Study guide: a nanobody against the bacterial fluoride channel FluC

Target, the fluoride-specific ion channel FluC: MQYLLIGIGGFLGANTRYLLGRWLDARYGGAFPLGTFIINISGSFLLALFMTLTTERIPLDPRWRFLLAVGFFGSYTTFSTFSVETFRLLESGAWLLAMGNALGSVGFGLLGAWVGVLTARTLW
Binder, the starting nanobody (VHH) of 116 residues: EVQLVESGGGQVETGGSLRLSCQASGSISSIDAIAWFRQRPGKEREFVATIYIASGHTTYGSSVKGRFTISRDNAKSTVYLQMNSLKPEDTAVYYCYASSLYSSSWGQGTQVTVSS

Predicted complex (target, then binder):
Amino acid sequence: MQYLLIGIGGFLGANTRYLLGRWLDARYGGAFPLGTFIINISGSFLLALFMTLTTERIPLDPRWRFLLAVGFFGSYTTFSTFSVETFRLLESGAWLLAMGNALGSVGFGLLGAWVGVLTARTLW
Amino acid sequence: EVQLVESGGGQVETGGSLRLSCQASGSISSIDAIAWFRQRPGKEREFVATIYIASGHTTYGSSVKGRFTISRDNAKSTVYLQMNSLKPEDTAVYYCYASSLYSSSWGQGTQVTVSS
Repeated sequence: MQYLLIGIGGFLGANTRYLLGRWLDARYGGAFPLGTFIINISGSFLLALFMTLTTERIPLDPRWRFLLAVGFFGSYTTFSTFSVETFRLLESGAWLLAMGNALGSVGFGLLGAWVGVLTARTLW
Repeated sequence: EVQLVESGGGQVETGGSLRLSCQASGSISSIDAIAWFRQRPGKEREFVATIYIASGHTTYGSSVKGRFTISRDNAKSTVYLQMNSLKPEDTAVYYCYASSLYSSSWGQGTQVTVSS
């Protein structure tokens, strides 16, 4: 049962990343990899919110951990795409964009996680 | 898989104190946090306290803040809930809950009864 839930979550997470990334790319034609940037930050927020909520407020059946925490968010966010995109910016000489993506992803990812934790503790 | 065993429950008079213990065994290295929840008669389980194992950071439910203290002994893989100034409304089954990224587990519960 657990592997099926991870698989279903992974299917949904990967497709959500793909569709949202394409939608963002269609709206922004710049060199900065905004799609992956937004996806990783939003994923950090949502996972932190989910984990804090289900630890400190609304404990859920462990199956939700397999489906959402492992499956969905494991495939929704992506470190490999972030890394390759950052490296491509370095190769092209776009050093400011590369540093912006790297530092921004870490900084805003942590901020997103922090806001997710606060949201769980404040609103529930 | 993580196994949780609660102990320390019992009957105590209003204003009294009890210390609950939750001993974890099994795949304990992945545990992010240990929490206590309680279920009062006819009510849903409600949050009591959480301790994050690595940092020692603690959080408390509003109804128990200032009266209950959660702590850990990592060497014994045990989390404690010190309950002071107990009230009749604290009467409940207290459950230990282990949380990790990959899973969550409940203990079997221990009864706490506060008589007036």

Residues are numbered sequentially along each chain as shown, so the nanobody numbers follow no antibody scheme. FluC channels let bacteria expel toxic fluoride. The structures and the binding outcomes in this guide are all computed; nobody has measured any of them.

The site on the target is mostly helical. Its greasy part includes Leu47, Met51, Phe66, Ala69 and Val70. Its polar and charged part includes Thr54, Thr55, Glu56, Arg57 and Arg65, with a short loop at Pro59 and Leu60 and then Pro62. In the starting design, binder residues Phe47, Thr50, Tyr52 and Thr59 gather around target Glu56, with Tyr52 and Thr59 hydrogen-bonding to it. Phe37 and Trp106, both framework residues, pack against Pro59. The CDR3 loop supplies the rest: Tyr97, Ser99, Ser100, Leu101 and Ser103 reach Leu47, Thr54, Thr55, Pro59 and Arg65. Each round below starts from the best design so far.

1. Problem: The edit is S100K, in CDR3. Ser100 touches target Arg65 through a backbone hydrogen bond. What happens when its small side chain becomes long and positively charged?
Solution: The edited nanobody is predicted to bind more weakly, so the starting design stays in place. The model no longer places residue 100 with confidence, and no new contact can be read. One likely reason is charge: lysine and Arg65 are both positive and would tend to repel.

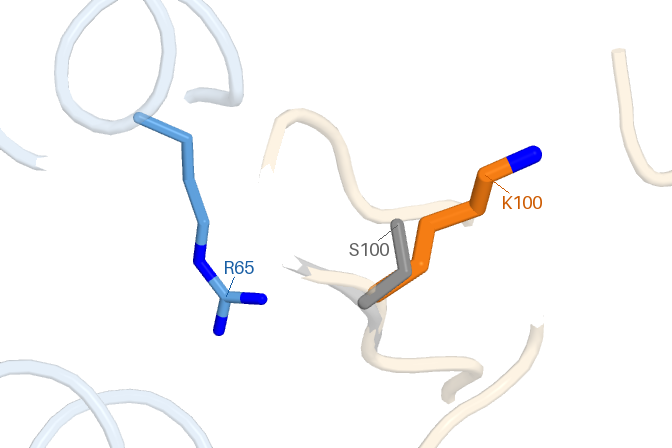
Close-up of S100K near target Arg65, with the old side chain in gray, the new one in orange and the target's residue in blue. Throughout, dashed lines are the polar contacts of just the one model drawn; the text goes by what most predictions agree on, which may be fewer bonds.

2. Problem: Two CDR3 edits arrive together, S100M + S103T. Both serines hydrogen-bond to target Arg65 through their backbones. Can the side chains change while those bonds remain?
Solution: Computed binding goes up, and both edits are carried forward. Met100 and Thr103 each keep the backbone bond to Arg65, while their unedited neighbor Leu101 now packs against Met51. The added greasy contact may contribute, but the pair was tried only as a pair, so neither edit can claim the gain.

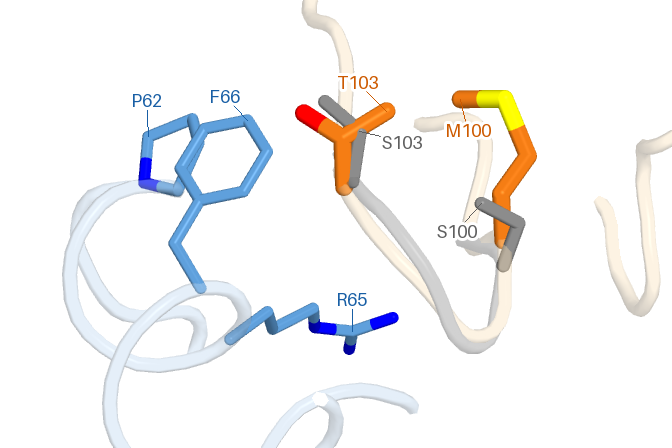
Close-up of S100M + S103T with target residues Pro62, Arg65 and Phe66.

3. Problem: The edit is T103D. Thr103 of the best design so far holds Arg65 by a backbone hydrogen bond. Does a negative side chain suit a place so close to a positive target residue?
Solution: This version is predicted to bind more weakly, and Thr103 stays. Asp103 loses the backbone bond and makes only slight contact with Pro62 and Arg65, although binder Phe37 gains packing on Arg57. The lost bond probably matters more than any attraction between opposite charges.

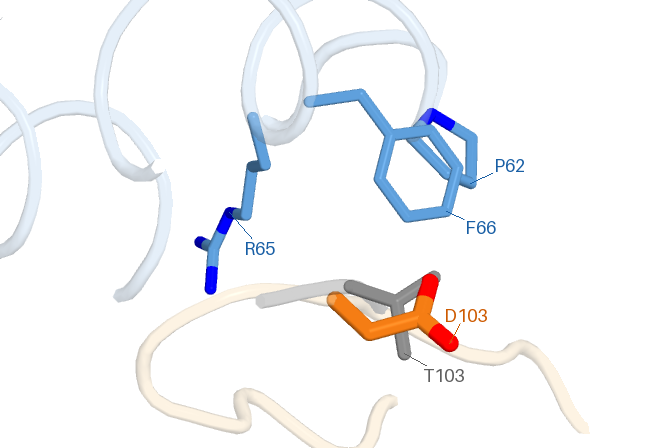
Close-up of T103D with target residues Pro62, Arg65 and Phe66.

4. Problem: The edit is S99R. Ser99, in CDR3, hydrogen-bonds to target Thr55 and Arg65 and also packs on Thr55. How does a much longer, positively charged side chain fare there?
Solution: Computed binding drops sharply, and Ser99 is kept. Arg99 has no reliable placement in the model, so its contacts are unknown. Size is a plausible cause, since serine sits close against Thr55, and a second positive charge near Arg65 may add to the trouble.

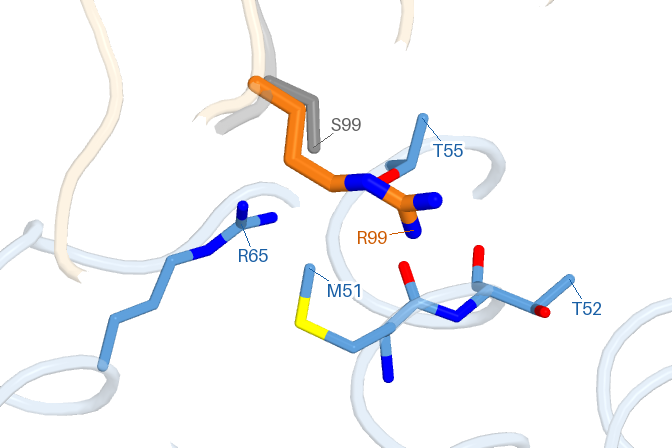
Close-up of S99R, laid onto the earlier design's pose, with target residues Met51, Thr52, Thr55 and Arg65.

5. Problem: The edit is Y102D, again in CDR3. Tyr102 packs on target Val70. What follows when this large aromatic residue becomes a small, negatively charged one?
Solution: The new version is predicted to bind more tightly, and Asp102 joins the best design so far. Its contact moves from Val70 to Phe66. That is one greasy neighbor exchanged for another, so the contacts do not explain the improvement.

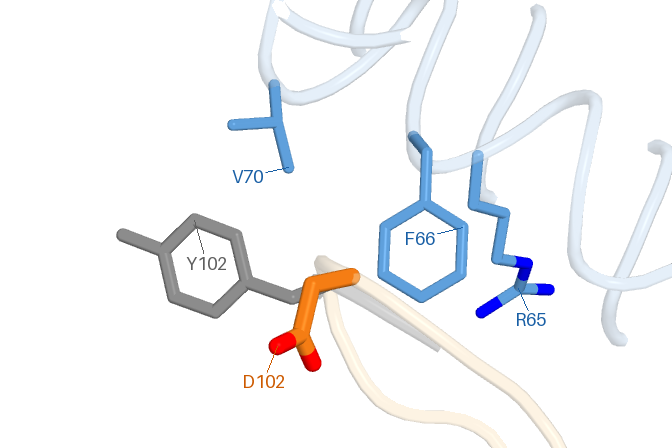
Close-up of Y102D with target residues Arg65, Phe66 and Val70.

6. Problem: The edit is L101F. Leu101 packs on target Met51. Is there room, and use, for an aromatic ring at this position?
Solution: Computed binding rises again, and Phe101 is carried forward. The new side chain packs against Leu47, Met51, Ala69 and Val70, four residues where leucine had one. The likely reason is simple: a larger greasy side chain covers more of a greasy surface.

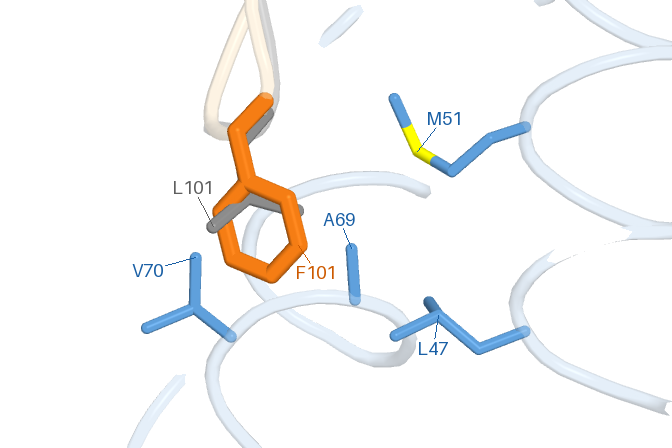
Close-up of L101F with target residues Leu47, Met51, Ala69 and Val70.

7. Problem: This round joins T50Y + M100Q. Thr50, in CDR2, packs on target Glu56; Met100, in CDR3, makes the backbone hydrogen bond to Arg65. Does the interface accept a bulkier residue at the first place and a polar one at the second?
Solution: The double edit is predicted to bind much more weakly, so Thr50 and Met100 both remain. Neither new residue is placed with confidence. Tyrosine's bulk beside Glu56 could be to blame, but the two edits were never separated, and the glutamine may share the fault.

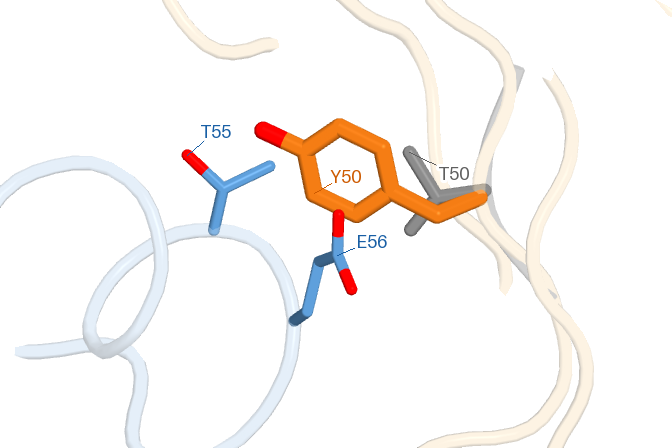
Close-up of T50Y, laid onto the earlier design's pose, with target residues Thr55 and Glu56.

8. Problem: The edit is S99Y. Ser99 still bonds to Thr55 and Arg65 and packs on Thr55. Tyrosine keeps a hydroxyl group but adds a ring. Is the hydroxyl enough?
Solution: It does not appear to be: computed binding falls a long way, and Ser99 stays. The model gives Tyr99 no dependable position. Its size is the probable obstacle, as it may have been for arginine.

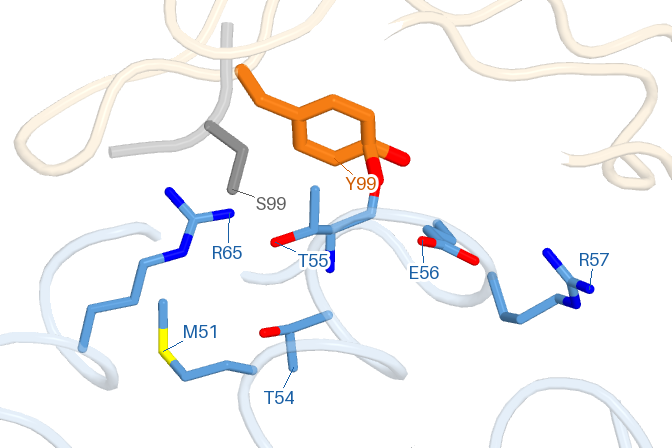
Close-up of S99Y with target residues Met51, Thr54, Thr55, Glu56, Arg57 and Arg65.

9. Problem: The edit is Y97V. In the best design so far, the side chain of Tyr97 hydrogen-bonds to the backbone of target Thr54 and packs on Pro59. What can a smaller, purely greasy residue do instead?
Solution: Very little, it seems. The variant is predicted to bind much more weakly, and Tyr97 is retained. Val97 has no lasting contact with the target. Phe37 gains packing on Arg57 and Thr103 on Phe66, yet these do not make up for the loss. Valine has neither tyrosine's hydroxyl nor its ring, which fits the loss of both contacts.

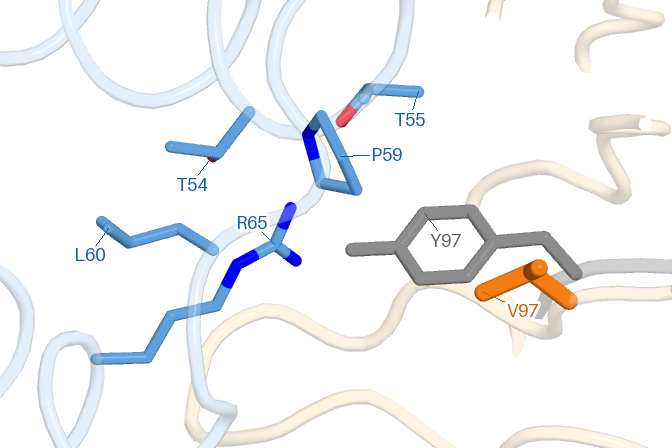
Close-up of Y97V with target residues Thr54, Thr55, Pro59, Leu60 and Arg65.

10. Problem: The edit is S99F. It replaces the serine that bonds to Thr55 and Arg65 with a ring that carries no polar group. How does a greasy aromatic residue perform here?
Solution: Predicted binding is far weaker, and serine holds its place. No trustworthy contacts can be read for Phe99. Phenylalanine is larger and cannot replace serine's side-chain hydrogen bonds; either could account for the result.

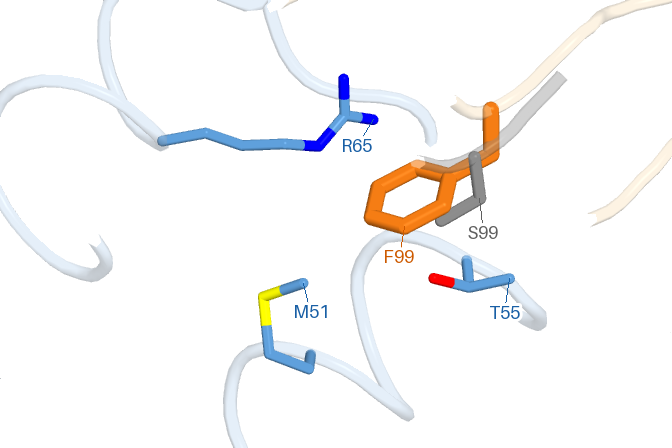
Close-up of S99F with target residues Met51, Thr55 and Arg65.

11. Problem: The edit is F101S. Phe101 packs on Leu47, Met51, Ala69 and Val70. What happens if that ring gives way to a small polar side chain?
Solution: Computed binding goes down steeply, so Phe101 remains. Ser101 is not confidently placed. Serine is too small and too polar to cover the same greasy surface, which probably explains the drop.

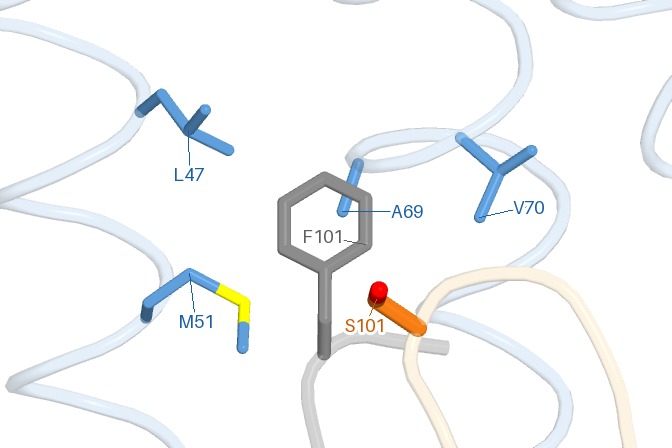
Close-up of F101S with target residues Leu47, Met51, Ala69 and Val70.

12. Problem: The edit is S99N. Asparagine is polar like serine and only moderately larger. Can it take over the bonds to Thr55 and Arg65 and the packing on Thr55?
Solution: Only in part, and the variant is predicted to bind much more weakly; Ser99 stays. Asn99 still packs on Thr55, but its hydrogen bond now goes to the backbone of Thr54, and those to Thr55 and Arg65 are gone. Phe37 also gains packing on Arg57. Even this modest increase in size seems to disturb the serine's arrangement.

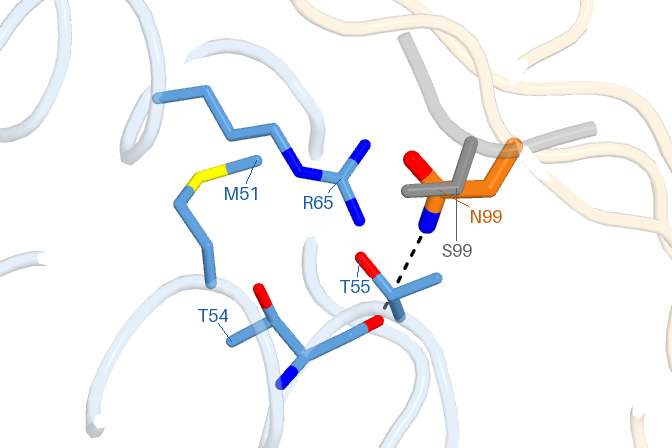
Close-up of S99N with target residues Met51, Thr54, Thr55 and Arg65.

13. Problem: The edit is S104G. Ser104, near the end of CDR3, makes only slight contact with target Leu60 and Pro62. Does removing so small a side chain matter?
Solution: The prediction says it does: binding is computed to be much weaker, and Ser104 is kept. Gly104 still grazes Pro62, but the larger changes lie elsewhere. Tyr97 loses both its bond to Thr54 and its packing on Pro59, and Phe101 loses Val70. New contacts appear from Arg45 to Pro59, Thr50 to the backbone of Thr55, and Thr103 to Phe66. The losses at Tyr97 are the likeliest reason.

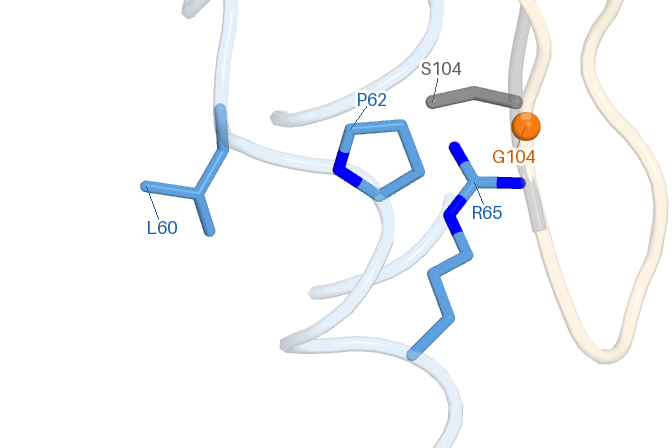
Close-up of S104G with target residues Leu60, Pro62 and Arg65.

14. Problem: The edits are Y52F + Y97N. Tyr52, in CDR2, hydrogen-bonds to and packs on Glu56; Tyr97 bonds to the backbone of Thr54 and packs on Pro59. Can the interface spare one hydroxyl and one aromatic ring together?
Solution: Computed binding is much lower, and both tyrosines stay. Neither replacement has a confident position. Phenylalanine cannot make tyrosine's hydroxyl bond, and asparagine lacks the ring, but this round cannot say which change costs more.

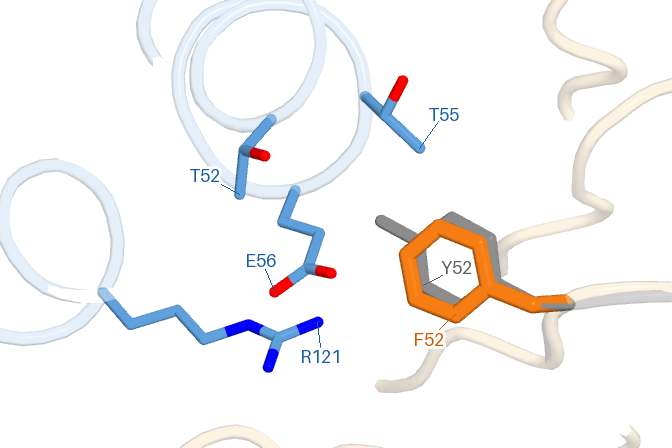
Close-up of Y52F, laid onto the earlier design's pose, with target residues Thr52, Thr55, Glu56 and Arg121.

15. Problem: The edit is A35L. Ala35, in CDR1, makes only a slight contact with target Thr55. Would a larger greasy side chain make more of it?
Solution: The model expects far weaker binding, and Ala35 remains. Leu35 gains no contact that can be trusted. Leucine may simply be too large for a spot that alanine fills.

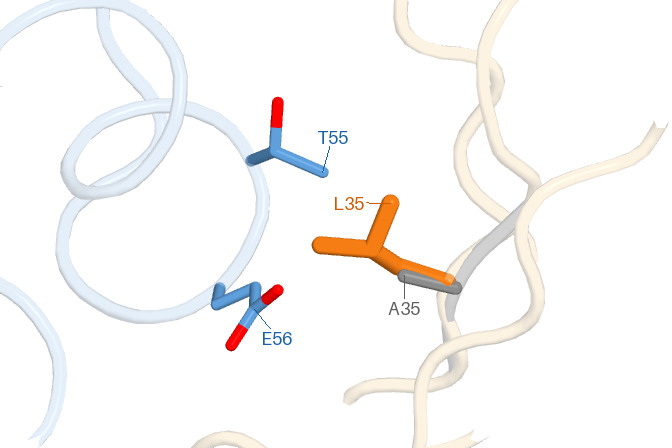
Close-up of A35L, laid onto the earlier design's pose, with target residues Thr55 and Glu56.

16. Problem: The edits are Y52F + S99N. Tyr52 bonds to and packs on Glu56, while Ser99 bonds to Thr55 and Arg65 and packs on Thr55. How does the interface respond when both change?
Solution: This pair, too, is predicted to bind much more weakly, and neither edit is kept. Both new residues lack a confident placement. S99N had already done as badly alone, so the result says little about Y52F.

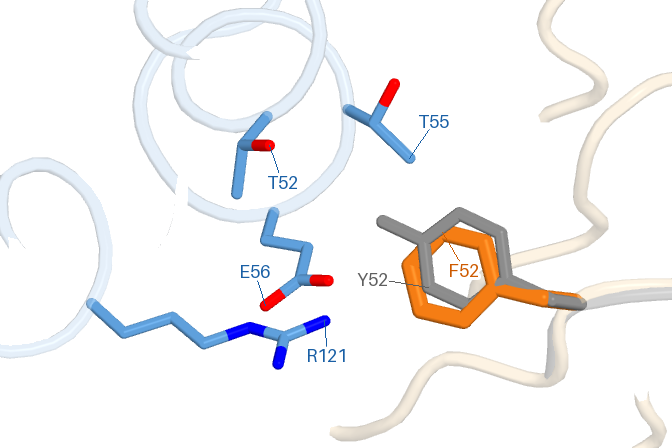
Close-up of Y52F, laid onto the earlier design's pose, with target residues Thr52, Thr55, Glu56 and Arg121.

The best design overall is the one reached in round 6, carrying S100M, S103T, Y102D and L101F. It is predicted to bind far more tightly than the starting nanobody, though the modelled interface earns only moderate confidence.

Final design: EVQLVESGGGQVETGGSLRLSCQASGSISSIDAIAWFRQRPGKEREFVATIYIASGHTTYGSSVKGRFTISRDNAKSTVYLQMNSLKPEDTAVYYCYASMFDTSSWGQGTQVTVSS

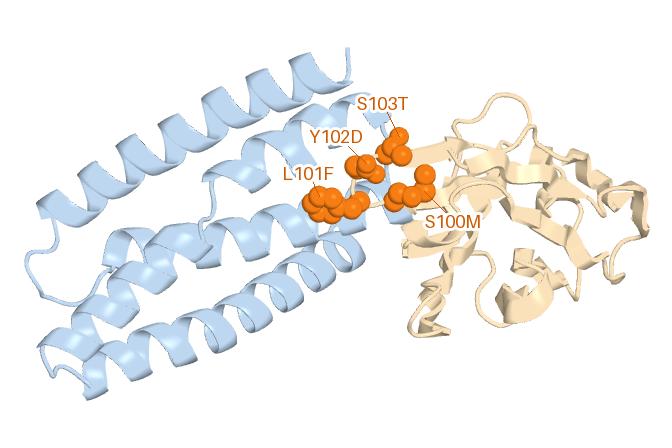
The whole final complex, with the target in pale blue, the binder in pale orange and the side chains that differ from the start as orange spheres.

What this target wants from a binder, as far as the predictions go, is a CDR3 that is greasy in one place and small and polar in another. Position 101 faces Leu47, Met51, Ala69 and Val70, and the predictions favor a large aromatic side chain there: phenylalanine over leucine, with serine far behind. Position 99 favors serine, beside Thr55 and Arg65; arginine, tyrosine, phenylalanine and asparagine all did much worse, so anything larger is best avoided. Position 97 favors tyrosine, which reaches both Thr54 and Pro59; valine alone failed to hold either contact.

Near Arg65, the backbone bonds from positions 100 and 103 seem worth keeping. Methionine and threonine do so as a pair, while lysine at 100 and aspartate at 103 are disfavored. Aspartate is favored over tyrosine at 102, for reasons the contacts leave open. Small residues also look important at the edges: alanine at 35 over leucine, and serine at 104 over glycine.

Around Glu56, the final design keeps Tyr52 and Thr59 as hydrogen-bonding partners, with Thr50 and Phe47 packing alongside. Here the evidence is thinner. Positions 50 and 52 changed only in company with other edits, and Phe47 and Thr59 were never changed, nor were Phe37 and Trp106 at Pro59. Keeping all six is the cautious choice, not a tested rule.